# Swapping side chains on a minibinder for FabZ

One glutamate stood out on this face of the target: a charged side chain on a helix, with two valines and a leucine for neighbours. It belonged to FabZ, the 3-hydroxyacyl-[acyl-carrier-protein] dehydratase of Rickettsia africae.

The target sequence: MIIDITEIMDWIPHRYPFLLVDRVLKIDPNKSITGIKNVTVNEPQFTGHFPARPVMPGVLMVEAMAQLAAVLVAKSLGSTKNKEVFLMTIENAKFRRIVQPGDTMYIHAVIDQQRANVWKFSSTVTVEGEIAAESKFTAMIKDKT

The starting minibinder, 63 residues long: MKIIIVLIAQLPDGSYWILFYVQRKDEDGDDSFKRGDIVIPKSEFSRENVERRVREAAERLIQ

Folding the sequences together gives this model.
Amino acid sequence: MIIDITEIMDWIPHRYPFLLVDRVLKIDPNKSITGIKNVTVNEPQFTGHFPARPVMPGVLMVEAMAQLAAVLVAKSLGSTKNKEVFLMTIENAKFRRIVQPGDTMYIHAVIDQQRANVWKFSSTVTVEGEIAAESKFTAMIKDKT
Amino acid sequence: MKIIIVLIAQLPDGSYWILFYVQRKDEDGDDSFKRGDIVIPKSEFSRENVERRVREAAERLIQ
Repeated sequence: MIIDITEIMDWIPHRYPFLLVDRVLKIDPNKSITGIKNVTVNEPQFTGHFPARPVMPGVLMVEAMAQLAAVLVAKSLGSTKNKEVFLMTIENAKFRRIVQPGDTMYIHAVIDQQRANVWKFSSTVTVEGEIAAESKFTAMIKDKT
Repeated sequence: MKIIIVLIAQLPDGSYWILFYVQRKDEDGDDSFKRGDIVIPKSEFSRENVERRVREAAERLIQ
């Protein structure tokens, strides 16, 4: 099931310049999600990273994983019932390939465990069929006051 | 500990919102990140104050 950018914006609050998911390609609620982020040269992080050679920062690849996971959580809960997804920790982050403008990041996230309001994920980014990044991370779901 | 500032954005009231990550090695030797943010009033916005305020906030995150 494909979810376009306008629907993604309905499920998560992130906006320019910090919305890092362009499209969901496949979602299996309560299990997994696959989406993409196209990397282009006019993104703001490339003014400083690096002026002569644009390279996607590893931490922004992890942020993209977390944003995609937030879409999975929202779709799994089925409701926008006054909840926030709070990213708590990112662990076991590995960066295996440089990502640069012209690349498309294919992002896959899987729910490893969910207990009460704590959700644990494993996620990868692939580019041209090669693993570029992987990590595990934990998010907490909080009610808004 | 390594601190990575990923975004500095000016808010409507003129203050600056700063988003950063704290990078450390986890017990397996892989990278670990925690995300943090701060707001700095426009009158206090300088390279030194950003570095100091972000470092202070980062230290609180990893306690």

Every structure here was computed, and every effect on binding was judged from those models rather than measured. Each step made several swaps in the binder, always starting from the running best. As we go, I'll mark the target's residues as such; all others are the binder's.

## Step 1: Tyr21 to Lys, Asp31 to Phe

The starting design had no reliable placement on FabZ, so neither Tyr21, on the second strand, nor Asp31, on the third, had contacts we could trust. After the swaps, predicted binding was just as poor. Trading a ring for a charge, and a charge for a ring, left the binder unplaced, and the start remained the running best.

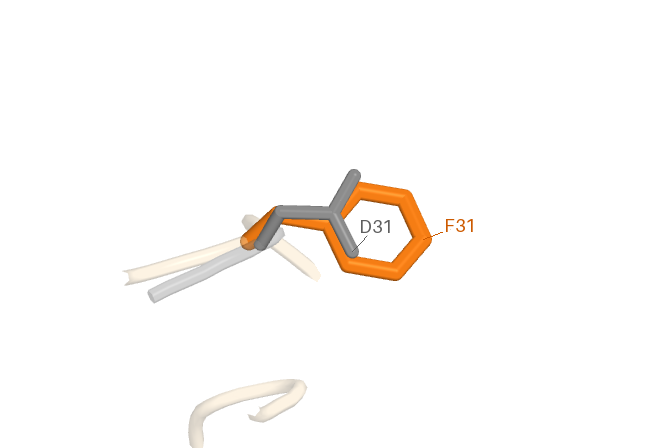
Asp31 to Phe, with the old binder laid onto the new pose and no target residue in range; close-ups show old side chains gray, new ones orange and target residues blue. Dashes in these pictures mark polar contacts in a single prediction; the discussion ignores those that don't recur across predictions.

## Step 2: Ser32 to Val, Asp37 to Ser, Ile62 to Thr

Ser32 and Asp37 sat on the third strand and Ile62 on the helix, all without dependable contacts. Predicted affinity stayed equally low. There was still no credible complex to interpret, and the swaps were dropped.

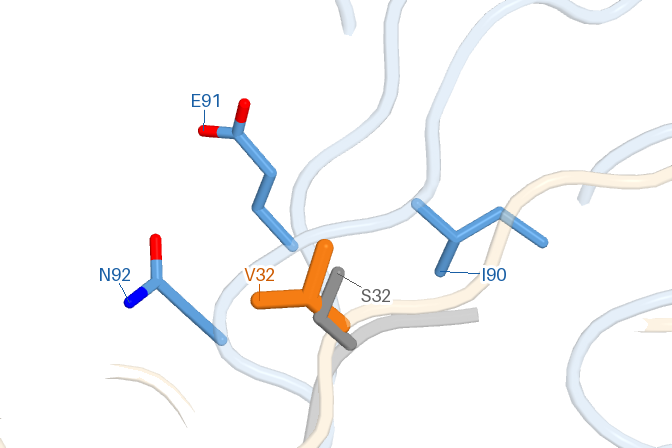
Ser32 to Val, with target Ile90, Glu91 and Asn92.

## Step 3: Leu7 to His, Asp26 to Asn, Ser32 to Asp

Here one residue changed on each of the three strands, none with an established partner. Predicted binding became far stronger, giving a new running best.

His7 lay against target Pro17 and Phe18, Asp32 hydrogen-bonded to the backbone of target Asn92, and Asn26 grazed that same asparagine. A flat histidine ring can stack against proline and phenylalanine, which may have helped seat the binder, but the three swaps shared the credit.

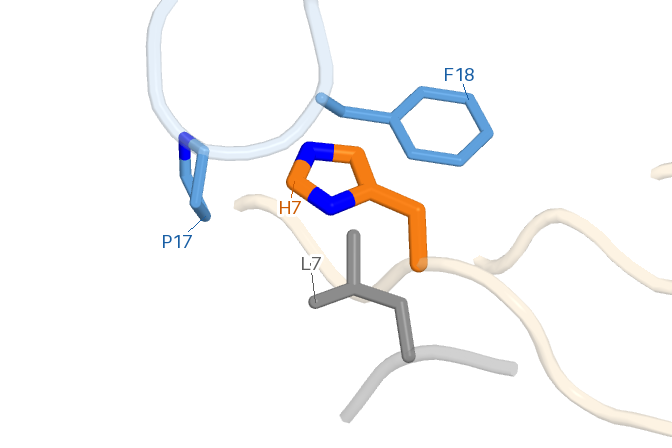
Leu7 to His, with target Pro17 and Phe18.

## Step 4: Lys2 to Leu, Ile3 to Val, Asp28 to Glu

Lys2 and Ile3, on the first strand, made no lasting contact, while Asp28 brushed target Asn92 from a loop. Predicted affinity increased, and all three swaps were kept. Glu28 still only brushed that asparagine and the others gained no partner, so the contacts did not explain the gain.

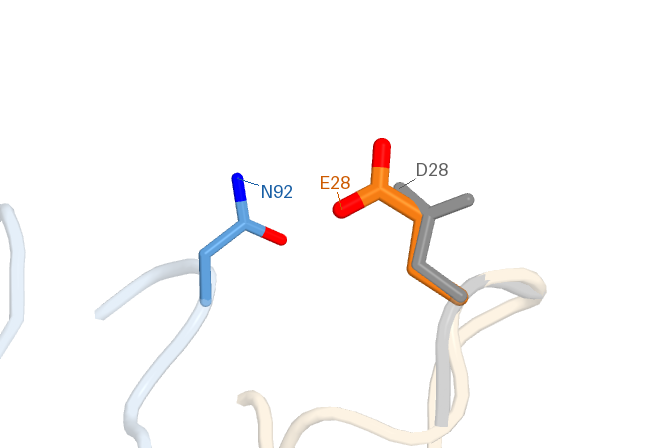
Asp28 to Glu, with target Asn92.

## Step 5: His7 to Leu, Asn26 to Asp, Asp32 to Ser

These swaps undid step 3. His7 had rested on target Pro17 and Phe18, with Asn26 and Asp32 at target Asn92. Predicted binding was far weaker, and the running best stood. The binder lost its defined placement, suggesting that it still depended on something in this trio.

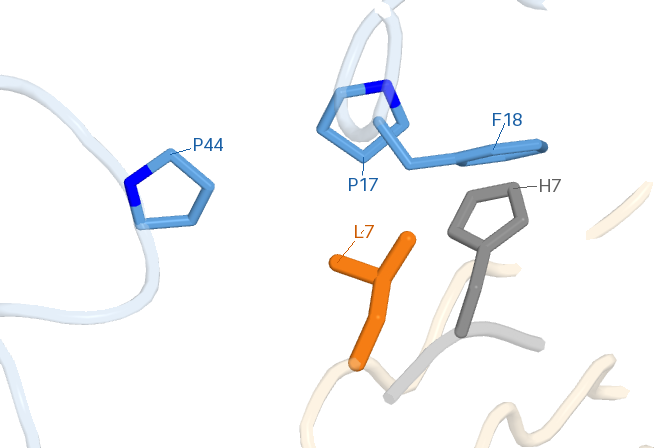
His7 to Leu, with target Pro17, Phe18 and Pro44.

## Step 6: Asn26 to Asp, Asp30 to Asn, Asp32 to Ile, Arg35 to Leu

Asn26, Asp30 and Asp32 all met target Asn92, and Asp30 formed a salt bridge with target Lys94. Farther along the third strand, Arg35 bridged to our glutamate, target Glu63, and paired its backbone with target Met88.

Predicted affinity decreased sharply, and the swaps were discarded. No trustworthy complex remained. Removing the charges behind both salt bridges was a plausible cause, though no swap was tested alone.

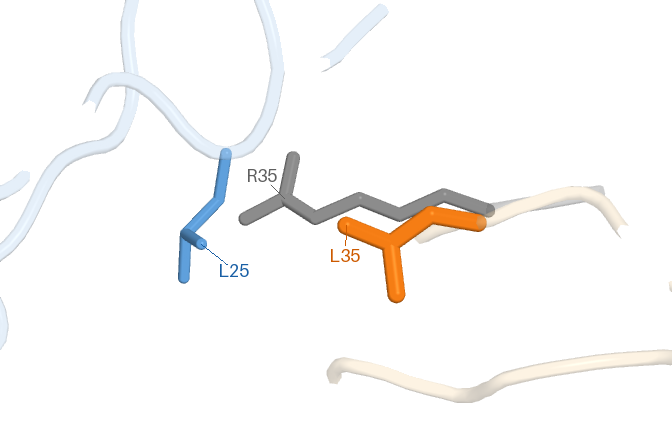
Arg35 to Leu, with target Leu25 and the old binder laid onto the new pose.

## Step 7: Leu2 to Arg, His7 to Asn, Val22 to Thr

Of these strand residues, only His7 touched the target consistently, at its Pro17 and Phe18. The result was weaker predicted binding, so nothing was kept.

Asn7 reached target Phe18 but missed the proline. Val6 also left that phenylalanine, while Trp17 came into contact with it. Perhaps a small amide covered this loop less well than a ring.

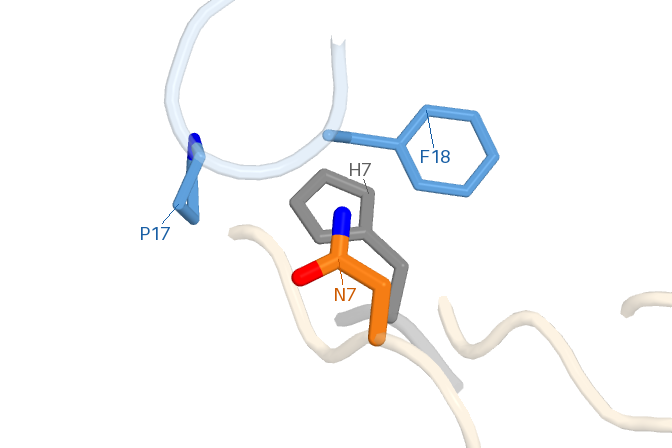
His7 to Asn, with target Pro17 and Phe18.

## Step 8: Asp31 to Met, Phe33 to Leu, Arg35 to Phe

Consider what the third strand was doing. Asp31 paired its backbone with target Asn92 and Ala93 and touched target Phe95. Phe33 paired with target Ile90 and nestled among target Val59, Val62, Ile90, Ala93 and Phe95. Arg35 held target Glu63 and Met88.

Predicted binding came out far weaker, and the running best stayed. The model could no longer place the binder reliably. Leucine may have underfilled the hydrophobic pocket, and phenylalanine could not replace a salt bridge, but the three effects were inseparable.

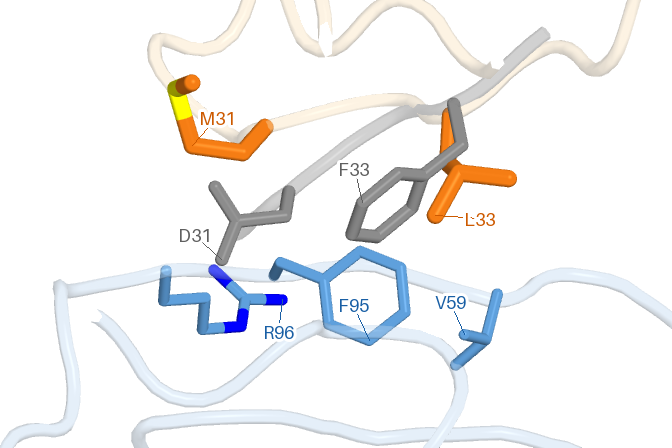
Phe33 to Leu and Asp31 to Met, with target Val59, Phe95 and Arg96 and the old binder laid onto the new pose.

## Step 9: His7 to Asn, Ser43 to Glu

His7 sat against target Pro17 and Phe18; Ser43, in a loop, had no regular partner. Predicted affinity decreased, and both swaps were dropped. Asn7 again touched only target Phe18, which lost both Val6 and Leu19. Seeing this decline with different accompanying swaps pointed toward position 7.

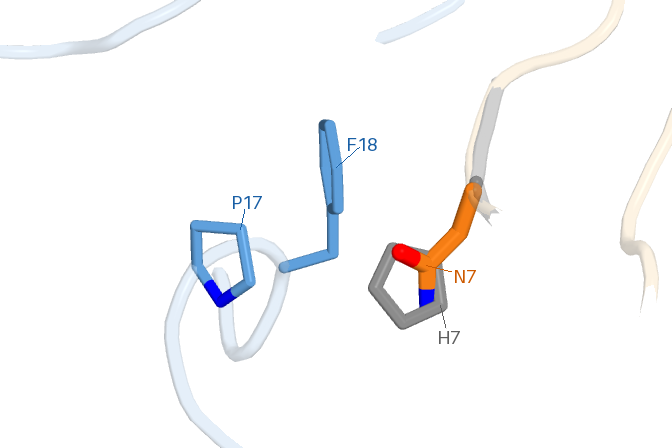
His7 to Asn, beside target Pro17 and Phe18.

## Step 10: Tyr21 to Phe, Lys34 to Leu

Tyr21 lay against target Val59, Val62, Glu63 and Ile90 and hydrogen-bonded to the glutamate. Lys34 leaned on target Thr89. Predicted affinity fell steeply, leaving the running best in place.

The placement became uncertain. Phenylalanine lacks the hydroxyl that lets tyrosine satisfy a carboxylate in greasy surroundings, a tempting explanation, although losing Lys34 could also have mattered.

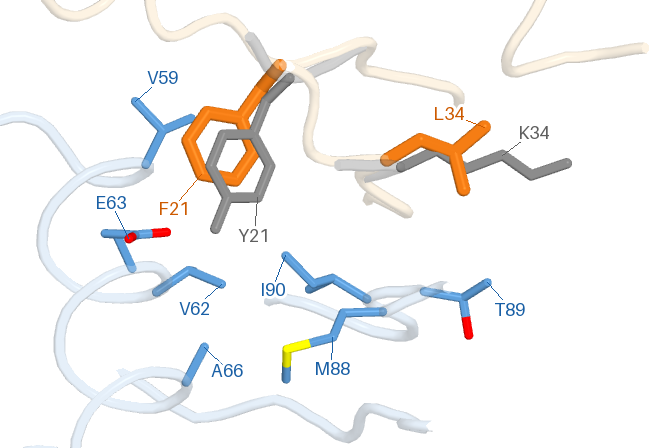
Tyr21 to Phe and Lys34 to Leu, with target residues including Val59, Val62, Glu63, Thr89 and Ile90.

## Step 11: Arg24 to Gln, Arg60 to Lys, Ile62 to Val

Arg24, on the second strand, and the helix residues Arg60 and Ile62 had no persistent target contacts. Predicted binding was essentially unchanged, and the swaps were not kept. The replacements found no partners, and Tyr21 lost touch with target Val62 at little apparent cost.

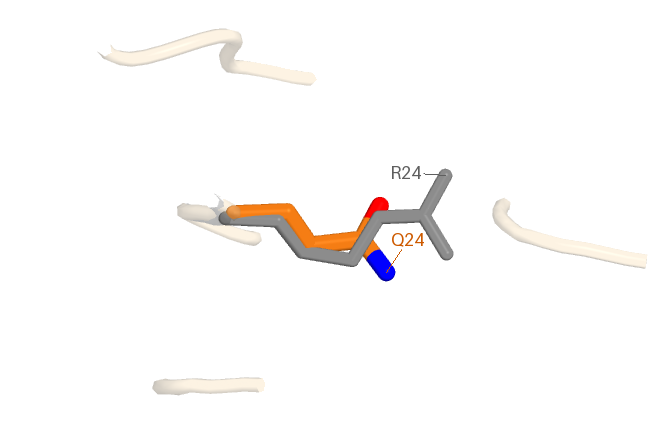
Arg24 to Gln, with no target residue near enough to draw.

## Step 12: Pro12 to Glu, Asp37 to Ala

Neither Pro12, in a loop, nor Asp37, on the third strand, engaged FabZ steadily. Predicted affinity increased slightly, enough to make this the running best. Neither replacement engaged it either, leaving the small gain unexplained.

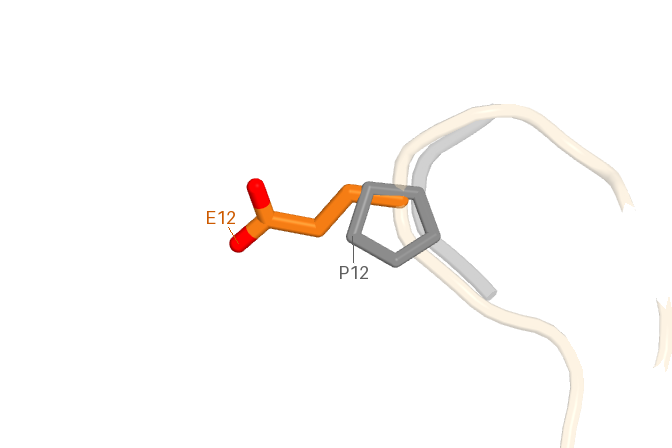
Pro12 to Glu, with no target residue in range.

## Step 13: His7 to Asp, Glu12 to Pro

His7 covered target Pro17 and Phe18, while Glu12 had no stable contact. Predicted binding was weaker, and the running best held.

Asp7 touched only target Phe18, from which Val6 and Leu19 withdrew. Asn26 took over from Glu28 in hydrogen-bonding to target Asn92, and Arg35 gained a hydrogen bond to target His14. Those bonds apparently did not offset the lost packing, though restoring Pro12 may have contributed.

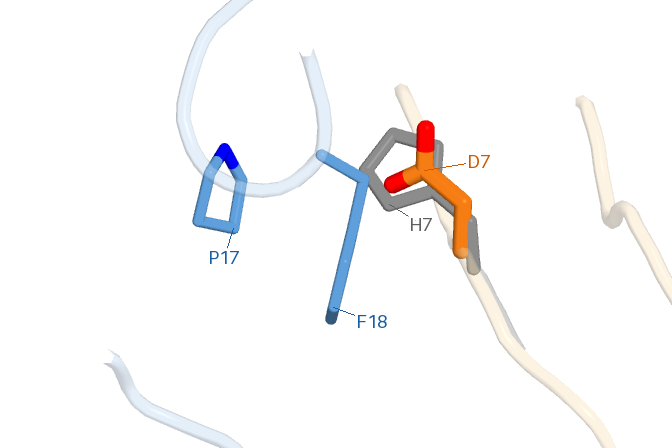
His7 to Asp, with target Pro17 and Phe18.

## Step 14: Trp17 to Glu, Val22 to Thr, Arg60 to Lys, Ile62 to Val

Trp17 and Val22 sat on the second strand, the other two on the helix, and none contacted FabZ consistently. Predicted binding grew stronger, and all four swaps went forward.

The new residues made no lasting contacts, and Tyr21 again left target Val62, so the interface offered no explanation. The helix swaps had appeared in the neutral step 11, which hinted at position 17 or 22.

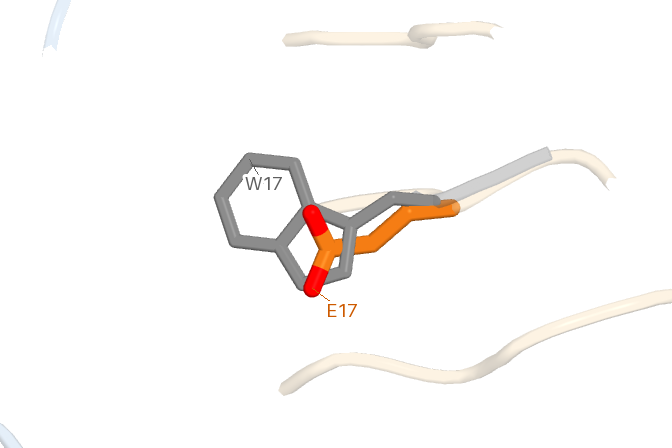
Trp17 to Glu, with no target residue close enough to show.

## Step 15: Lys34 to Pro, Arg35 to Lys

Lys34 rested on target Thr89, while Arg35 bridged to target Glu63 and, in this model, touched target Leu87. A large decrease in predicted affinity followed, and the pair was dropped.

No dependable placement survived. Proline lacks a backbone NH and tends to distort strands, and lysine keeps arginine's charge with less reach. Either could have been responsible.

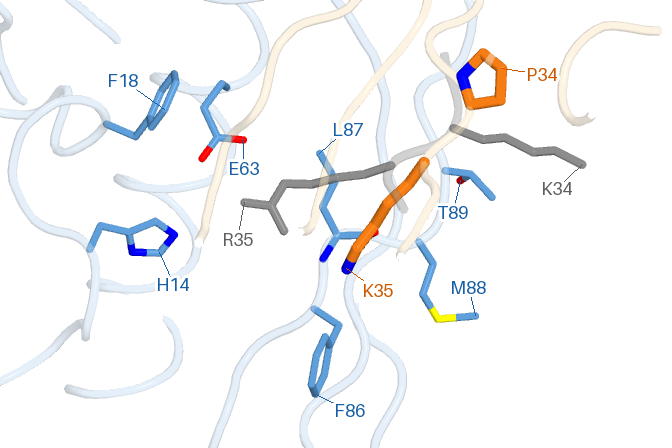
Arg35 to Lys and Lys34 to Pro, with target residues including Glu63, Leu87, Met88 and Thr89.

## Step 16: Arg24 to Glu, Glu51 to Arg

These were opposite charge reversals, on the second strand and the helix, at positions without regular target partners. Predicted affinity increased, and both were kept. Neither new side chain settled against FabZ, so the contacts supplied no reason; an effect on the binder's own fold was one possibility.

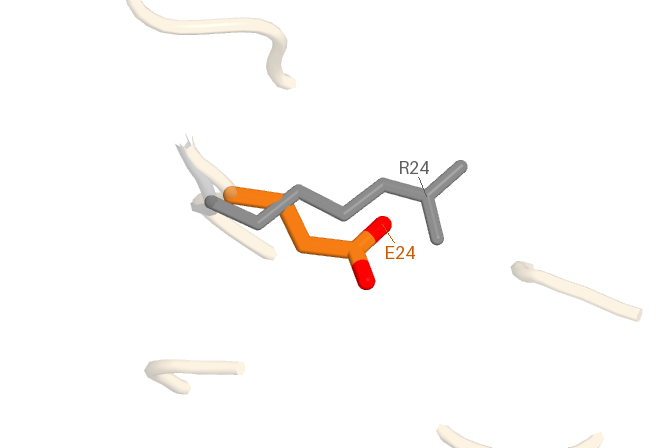
Arg24 to Glu, with no target residue near enough to appear.

## What this target wanted

The design from step 16 was the best overall, with a confidently modelled interface and far stronger predicted binding than the start.

Its sequence: MLVIIVHIAQLEDGSYEILFYTQEKNEEGDDDFKRGAIVIPKSEFSRENVRRRVREAAEKLVQ

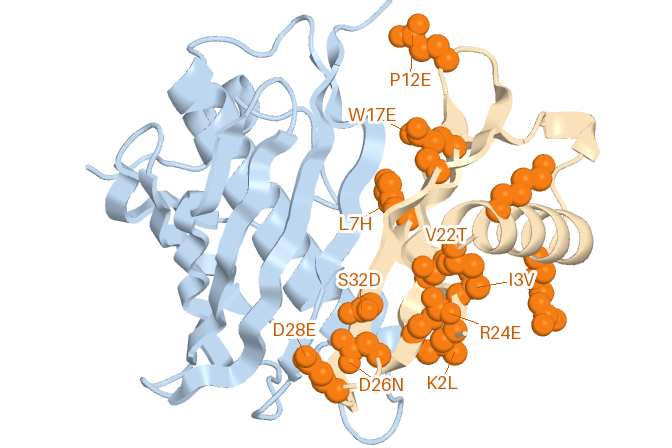
The whole final complex, with the target pale blue, the binder pale orange and side chains that differ from the start as orange spheres.

So what should you take away? The predictions favored a binder strand, residues 30 to 35, paired backbone to backbone along the target's stretch from Met88 to Ala93. It carried a large aromatic, Phe33, for the hydrophobic pocket, an acid, Asp30, for target Lys94, and a long base, Arg35, for target Glu63. Asp32 bonded to the backbone of target Asn92, and Tyr21 offered both a ring for packing and a hydrogen bond to the glutamate.

At target Pro17 and Phe18, the models preferred histidine at position 7, with hydrophobic Val6 and Leu19 beside the phenylalanine, while Ile4 and Val6 covered target Val59. Some gains also came from outside the interface, for unclear reasons.

Since swaps always came in groups, each assignment remained an inference. With that caution, the predictions argued against leucine, asparagine or aspartate at position 7, and against neutralizing the salt bridges, shrinking Phe33, removing the hydroxyl of Tyr21 or putting proline in the pairing strand.